# Reshaping a minibinder for a TrkA family protein

Our target is a TrkA family protein from Actinomycetes, possibly a single domain of it.

Target sequence: MTTEIGTPARVLLVGKRVRVLDELGTALRAVGMVVREETDVDRATTGIDGASVDVLALGRTFTGSKRDRIVTALRAQNPRLKVVEGLAPIPELMVAQVREAVGTPDRDNRIVGAAAYERGDNSIVLILRRAANLDVTLYRLDPMYRVHRLEAFTGPLGPGKQRLPLGRRVGRGERFLVVQADQETTVHPLG

Starting binder: SSEEEDEIIRLALEVLNSDESNLDDYFDKIQKKYFKYVKRVKRKGIKYSKKGKETLRLFRLIAL

Predicted complex (target, then binder):
């Protein structure tokens, strides 16, 4: 079950990079979400009522038993809790990850079924299950952790395999695609 | 160099194992070493070794 229309998503951000948490929290609040930031995973595990949280967003330092404990504790109080593992310190990307978690159908029922970057012809390839109006943004985090943003496509596309040529070379680094297809947000790490 | 990679890996692992609630200052110290290393590899035009790739991976983990 997705969050009902008109109800702001309630997000618990957990991480140890305080400046990053502040930036991410600011971006989430700017789009109308209710955000709690927590740097102490044990305090978050015992001191926060999971029934008050729709999305748990975790920094990448929380793996293994620490991750499992907080996820288990909050899900005991809210079985519908969504868990998002942050992909990068990019505020727009975190917003998209949360929107995907709370508002986009399960994988088999999504407009965008697949996304890839084909380096050989410098193109984004999307597989659409049905026609939609798309807004496609490519984020690249370079090895110096600078964020590069490219609006790759805006407009209607039909079903099937769709190729979106990029107008300029995409440099080195980690790449992430955010696709808004009608009312659906999907996030695709492209490597 | 191998020594740079070893130092960054060691520091990143300390961050990953830390119980501290705010790692910004610790991260800043590692980031300074990491950026110097990345700039040097780029300037020399060489490919990352296996240990170099591990250095990049670990820094990514602690950046968020």
């Amino acid at each position: 079950m997705t969050t009902e229309i008109g109800t702001p998503a309630r997000v618990l951000l957990v991480g140890k990079r305080v400046r990053v948490l502040d930036e991410l929290g600011t971006a989430l609040r700017a789009v109308g979400m209710v955000v709690r930031e927590e740097t102490d995973v044990d305090r978050a595990t015992t001191g926060i009522d999971g029934a008050s949280v729709d999305v748990l967003a975790l920094g990448r330092t929380f793996t293994g038993s620490k991750r499992d404990r907080i996820v288990t504790a909050l899900r005991a109080q809210n079985p519908r809790l969504k868990v998002v593992e942050g992909l990068a310190p990019i505020p727009e990307l975190m917003v998209a990850q949360v929107r995907e978690a709370v508002g986009t159908p399960d994988r088999d029922n999504r407009i965008v079924g697949a996304a890839a970057y084909e380096r050989g012809d410098n193109s984004i390839v999307l597989i659409l299950r049905r026609a939609a109006n798309l807004d496609v943004t490519l984020y690249r985090l370079d090895p110096m952790y600078r964020v590069h943003r490219l609006e790759a496509f805006t407009g209607p596309l039909g079903p099937g395999k769709q190729r979106l040529p990029l107008g300029r070379r995409v440099g080195r680094g980690e790449r992430f695609l955010v696709v808004q297809a009608d009312q659906e947000t999907t996030v695709h790490p492209l490597g | 160099s191998s020594e740079e990679e070893d130092e960054i890996i060691r520091l990143a692992l300390e961050v990953l194992n830390s119980d501290e609630s705010n790692l910004d200052d610790y991260f800043d110290k590692i980031q300074k070493k990491y950026f110097k290393y990345v700039k040097r590899v780029k300037r020399k035009g060489i490919k990352y070794s296996k240990k170099g790739k591990e250095t990049l991976r670990l820094f990514r983990l602690i950046a968020l």

The structures here are computed rather than measured, so take every effect on binding as a prediction.

## 1. Phe27→His, Lys39→Phe and Leu61→Met

We begin with three substitutions in the binder. In helix 2, Phe27 rests against target Arg17 and Lys39 against target Met144, while in helix 3, Leu61 leans on target Arg60.

Assuming the binder acquires all three, the complex is predicted to be about as stable as before. His27 stays against Arg17 and adds a hydrogen bond to it, but Phe39 loses hold of the target and Met61 only grazes it. Small gains and losses may cancel, and we keep the starting design.

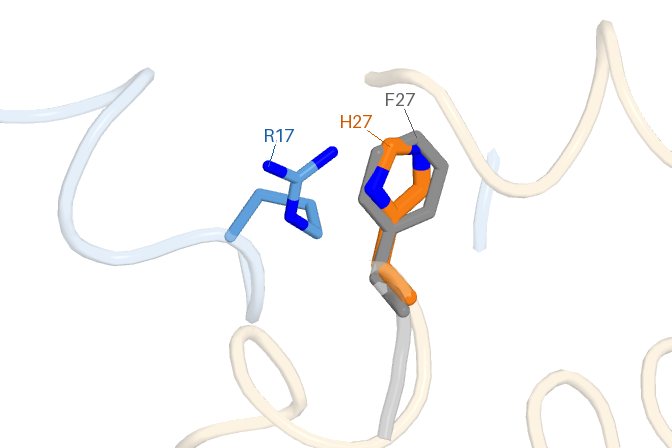
Here is Phe27→His beside target Arg17, with the old side chain gray, the new one orange and target residues blue. Throughout, dashed lines are the polar contacts of just the one model drawn; the text counts only contacts that most of the models share.

## 2. Asp24→Gly

Now look at binder Asp24, at the start of helix 2. It nestles against target Arg17, Val18 and Arg19, forms salt bridges with the arginines, and hydrogen-bonds to the backbone of Val18 and Arg19.

The predicted outcome for Asp24→Gly, compared with the running best, is a heavy loss. The candidate has no reliable bound arrangement, and we drop it. Glycine removes a carboxylate that suits both the positive charges and the backbone NH groups here, so we have probably pulled out an anchor.

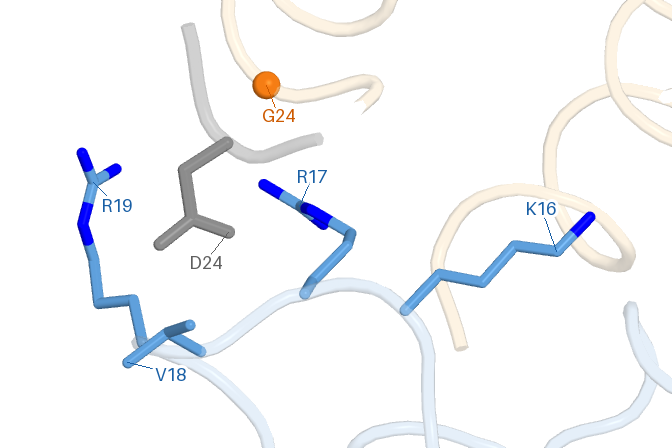
Asp24→Gly is shown with target Lys16, Arg17, Val18 and Arg19.

## 3. Leu23→Glu, Phe35→Tyr and Lys39→Ile

Binder Leu23, in the loop before helix 2, lies against target Lys16, and their backbones share a hydrogen bond. Binder Phe35 and Lys39 both touch target Met144.

What these substitutions do, basically, is sharply reduce predicted binding. The model cannot place this binder with confidence, so we move on without them. Putting a charge where leucine sat could unsettle the loop, and tyrosine's hydroxyl might fit poorly near Met144, but we cannot separate the three effects.

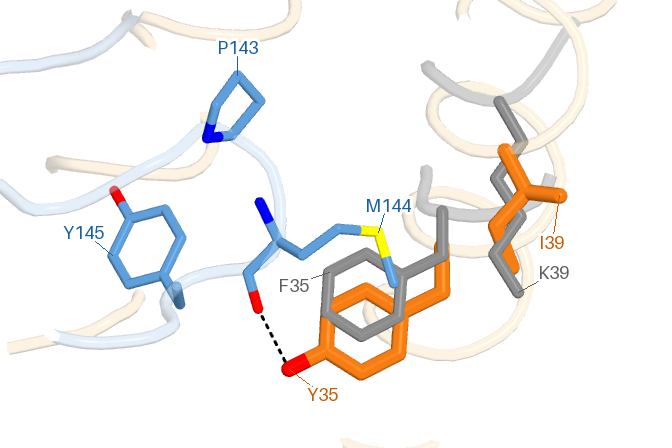
Phe35→Tyr and Lys39→Ile appear with target Pro143, Met144 and Tyr145.

## 4. Tyr26→Pro

Binder Tyr26 sits in the first turn of helix 2 and makes no lasting contact with the target.

With proline there, we expect a more stable complex, and this candidate becomes the running best. Pro26 does not engage the target either, and binder Leu64 actually loses its contact with target Leu87, so the contacts don't explain the gain. Proline is often comfortable in a helix's first turn, and it may stiffen the backbone near Asp24.

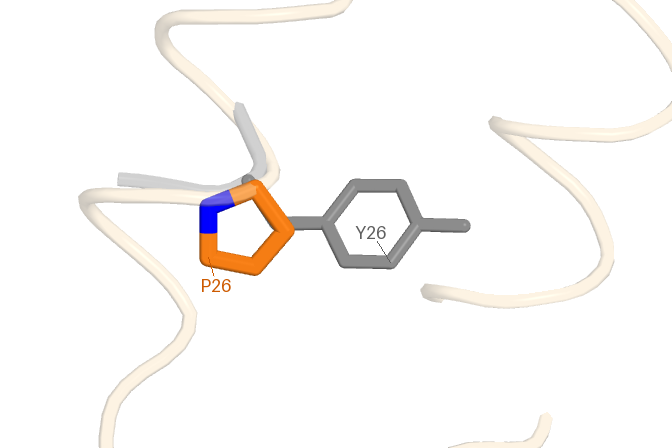
This is Tyr26→Pro, with no target residue near enough to draw.

## 5. Phe35→Ile

We return to binder Phe35 in helix 2, whose ring now touches both Met144 and Tyr145 of the target.

Against the running best, the computed outcome for isoleucine is a wash. Ile35 keeps Met144 and gives up Tyr145. A smaller hydrophobic side chain apparently does the job, though we stay with phenylalanine for now.

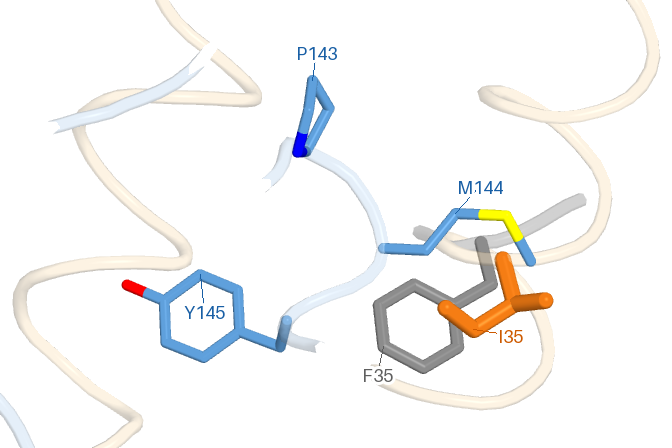
Phe35→Ile is drawn with target Pro143, Met144 and Tyr145.

## 6. Ser21→Asn

Binder Ser21 belongs to the loop between helices 1 and 2, where it meets target Thr39.

What asparagine does is leave predicted binding essentially as it was. It keeps Thr39 and also reaches target Asp40, so notice that touching more of the target need not pay. We keep the serine.

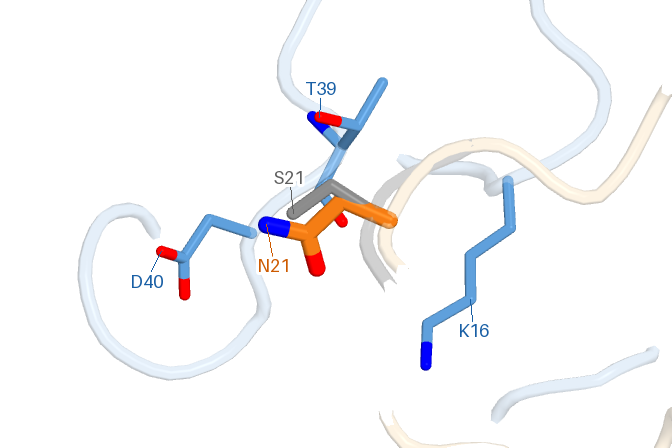
Here we see Ser21→Asn with target Lys16, Thr39 and Asp40.

## 7. Ser21→Val, Asn22→Arg and Lys39→Leu

In that same binder loop, Ser21 touches target Thr39 and Asn22 touches target Val18. Along helix 2, Lys39 contacts target Met144.

If the binder takes on these substitutions, the complex is predicted to be far less stable. No convincing docked structure emerges, and we discard the candidate. Arg22 would bring positive charge toward target Lys16, Arg17 and Arg19, and branched valine might strain the loop. Both are guesses, since neither is tested alone.

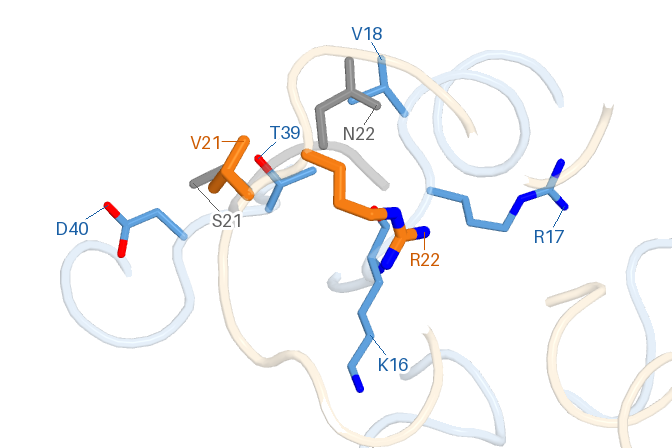
Ser21→Val and Asn22→Arg are shown among target Lys16, Arg17, Val18, Thr39 and Asp40.

## 8. Leu61→Met

Now we take Leu61→Met by itself. Recall that this leucine, in binder helix 3, leans on target Arg60.

The modeled result, next to the running best, is neither gain nor loss. Methionine only brushes target Arg60 and Thr61, which suggests that the leucine's contact contributes little. The running best stands.

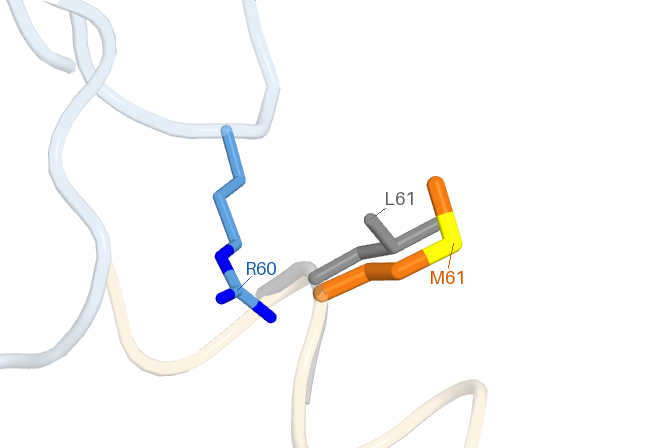
Leu61→Met appears next to target Arg60.

## 9. Lys39→Ser, Arg60→Thr and Leu61→Met

Watch the names here, because each chain has an Arg60. The binder's, in helix 3, forms a salt bridge with target Glu174 but also sits near the like charge of the target's Arg60. Binder Lys39 touches target Met144, and binder Leu61 touches target Arg60.

Together these substitutions reduce predicted binding, and we leave them behind. All three new side chains make only glancing contact, although binder Leu64 regains target Leu87. Met61 alone was neutral, so the missing Glu174 salt bridge is my leading suspect, with Ser39 possibly contributing.

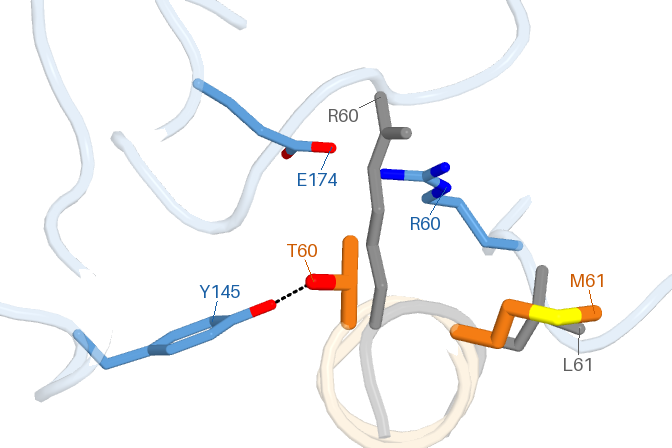
The binder's Arg60→Thr and Leu61→Met are drawn with target Arg60, Tyr145 and Glu174.

## 10. Asp28→Glu

Binder Asp28, a helical turn beyond Asp24, forms a salt bridge with target Arg19.

Assuming we lengthen it to glutamate, the complex is expected to be about as stable as before. Yet Glu28 hardly reaches Arg19, and binder Asp24 loses its own bridge to that arginine. Perhaps exposed charge pairs with Arg19 matter less than Asp24's other interactions. We keep Asp28.

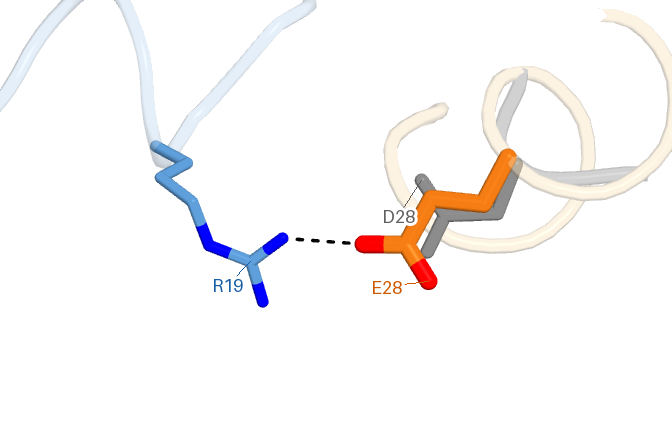
This view shows Asp28→Glu and target Arg19.

## 11. Lys39→His

Binder Lys39, in helix 2, lies against target Met144, presumably using the hydrocarbon part of its side chain.

The predicted outcome for histidine, relative to the running best, is a wash, so lysine stays. His39 has no consistent partner on the target, just like Phe39 earlier. That contact looks dispensable.

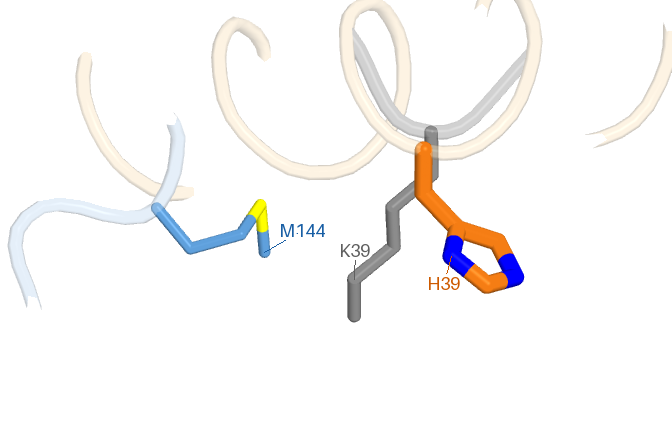
Lys39→His is pictured with target Met144.

## 12. Asn22→His, Asp24→Asn and Phe35→Tyr

On the binder, Asn22 touches target Val18, Asp24 grips the target stretch from Arg17 to Arg19, and Phe35 covers target Met144 and Tyr145.

What this combination does is cut predicted binding severely. We get no trustworthy bound structure and carry nothing forward. Asparagine has aspartate's size without its charge, so the loss would fit a need for a carboxylate at position 24. But Tyr35 also appeared in candidate 3, which fared badly too, and His22 is never tested alone.

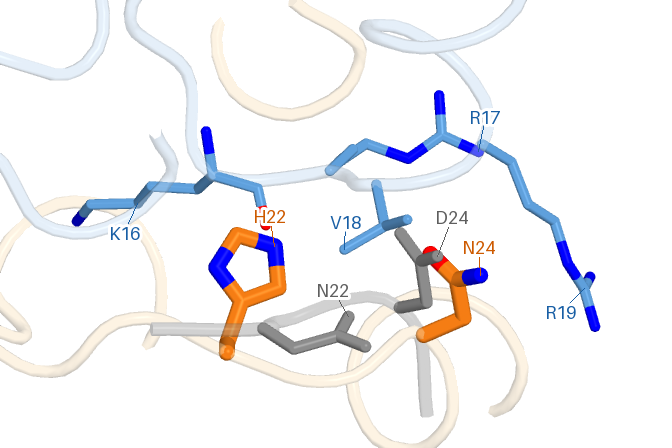
Asp24→Asn and Asn22→His are shown beside target Lys16, Arg17, Val18 and Arg19.

## 13. Phe35→Ile, Lys42→Glu and Leu64→Met

Binder Phe35 touches target Met144 and Tyr145. Lys42, further along helix 2, has no regular partner, though in the starting design it lay near the like charge of target Arg146. Leu64, the binder's C-terminal residue, tucks against target Arg60, Gly86, Ala88 and Pro89.

With all three substitutions, the complex is predicted to be more stable, and we have a new running best. Ile35 holds Met144, Glu42 forms a salt bridge with target Arg172, and Met64 keeps the leucine's neighbors. Ile35 alone was neutral, so the charge reversal is an appealing explanation, but flexible methionine may also fit its pocket better. We cannot divide the credit.

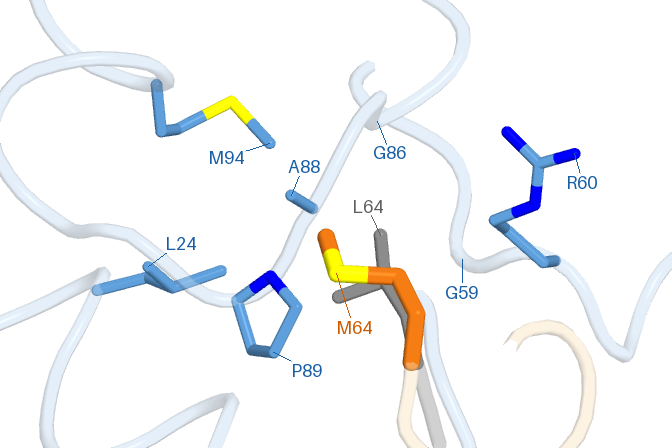
Leu64→Met is surrounded by target Leu24, Gly59, Arg60, Gly86, Ala88, Pro89 and Met94.

## 14. Ser21→Asp

Back in the binder's first loop, Ser21 still sits against target Thr39.

Set against the running best, aspartate comes out even in predicted binding. It touches target Thr39 and Asp40, as asparagine did, but now puts like charges close together. Solvent exposure may soften that repulsion. Again we keep serine.

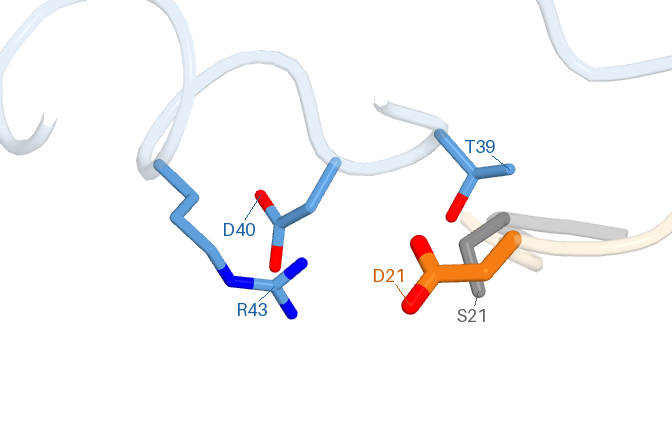
Here Ser21→Asp is drawn with target Thr39, Asp40 and Arg43.

## 15. Leu16→His, Glu20→Pro and Arg60→Asp

Binder Leu16, in helix 1, rests on target Thr61, and the backbone of loop residue Glu20 hydrogen-bonds to target Lys16. Binder Arg60 lies against target Tyr145 and pairs with target Glu174.

The effect of these substitutions is to lower predicted binding drastically, and we reject them. The model finds no dependable way to dock the candidate. Asp60 would face Glu174 with the same charge, proline could distort the loop, and histidine makes a hydrophobic contact more polar. Any of these could be responsible.

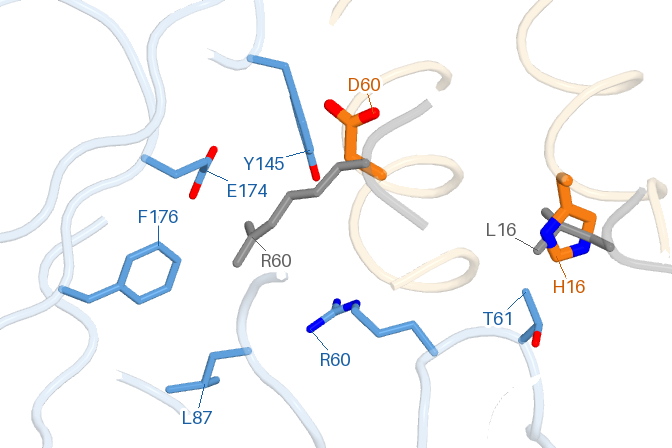
The binder's Arg60→Asp and Leu16→His, laid onto the earlier design's pose, appear with target Arg60, Thr61, Leu87, Tyr145, Glu174 and Phe176.

## 16. Val15→Ala

Binder Val15 sits in helix 1, beside Leu16, without any sustained contact with the target.

Assuming the binder acquires alanine here, the complex is predicted to be more stable, and we adopt the substitution. Ala15 does not engage the target either, so contacts offer no explanation. Alanine favors helices more than valine does, and it may steady the binder's own fold.

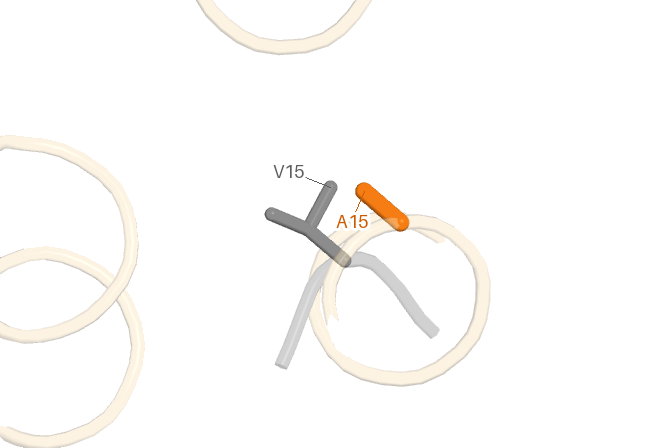
This is Val15→Ala, with no target residue within drawing range.

## What this target wants

Candidate 16 is our overall best, carrying Val15→Ala, Tyr26→Pro, Phe35→Ile, Lys42→Glu and Leu64→Met. Its modeled interface is confident, and its predicted binding is far better than at the start.

Final binder: SSEEEDEIIRLALEALNSDESNLDDPFDKIQKKYIKYVKRVERKGIKYSKKGKETLRLFRLIAM

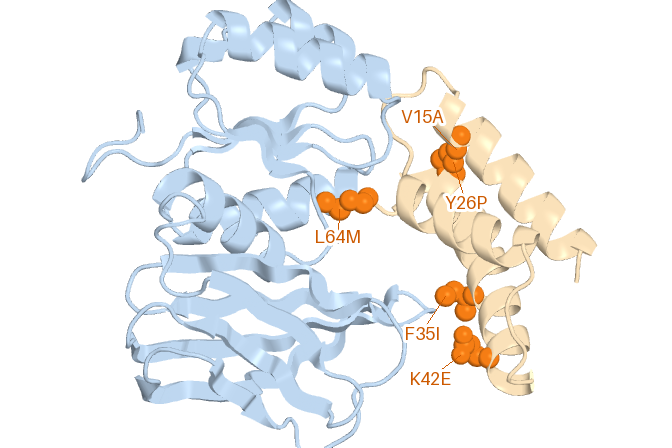
The whole final complex shows the target in pale blue, the binder in pale orange and the changed side chains as orange spheres.

Above all, the predictions favor aspartate at binder position 24, facing the basic target stretch from Arg17 to Arg19. Around it, the binder's loop backbone hydrogen-bonds to target Lys16, with help from the side chains of binder Leu23 and Phe27.

They also favor hydrophobic binder residues at 35, 38 and 59 against target Pro143, Met144 and Tyr145, and at 64 beside target Ala88 and Pro89, although 38 and 59 were never varied. Complementary charges seem useful, with binder Glu42 facing target Arg172 and binder Arg60 facing target Glu174, though neither was tested alone. Away from the contacts, Ala15 and Pro26 each improve predicted binding, perhaps by steadying the binder's shape.

Binder positions 21, 28, 39 and 61 tolerate the single substitutions we tried. The clearest thing to avoid is losing the Asp24 side chain. On the weaker evidence of combined substitutions, the predictions also argue against replacing binder Arg60, putting tyrosine at 35, or introducing bulky, charged or rigid residues at loop positions 20, 22 and 23.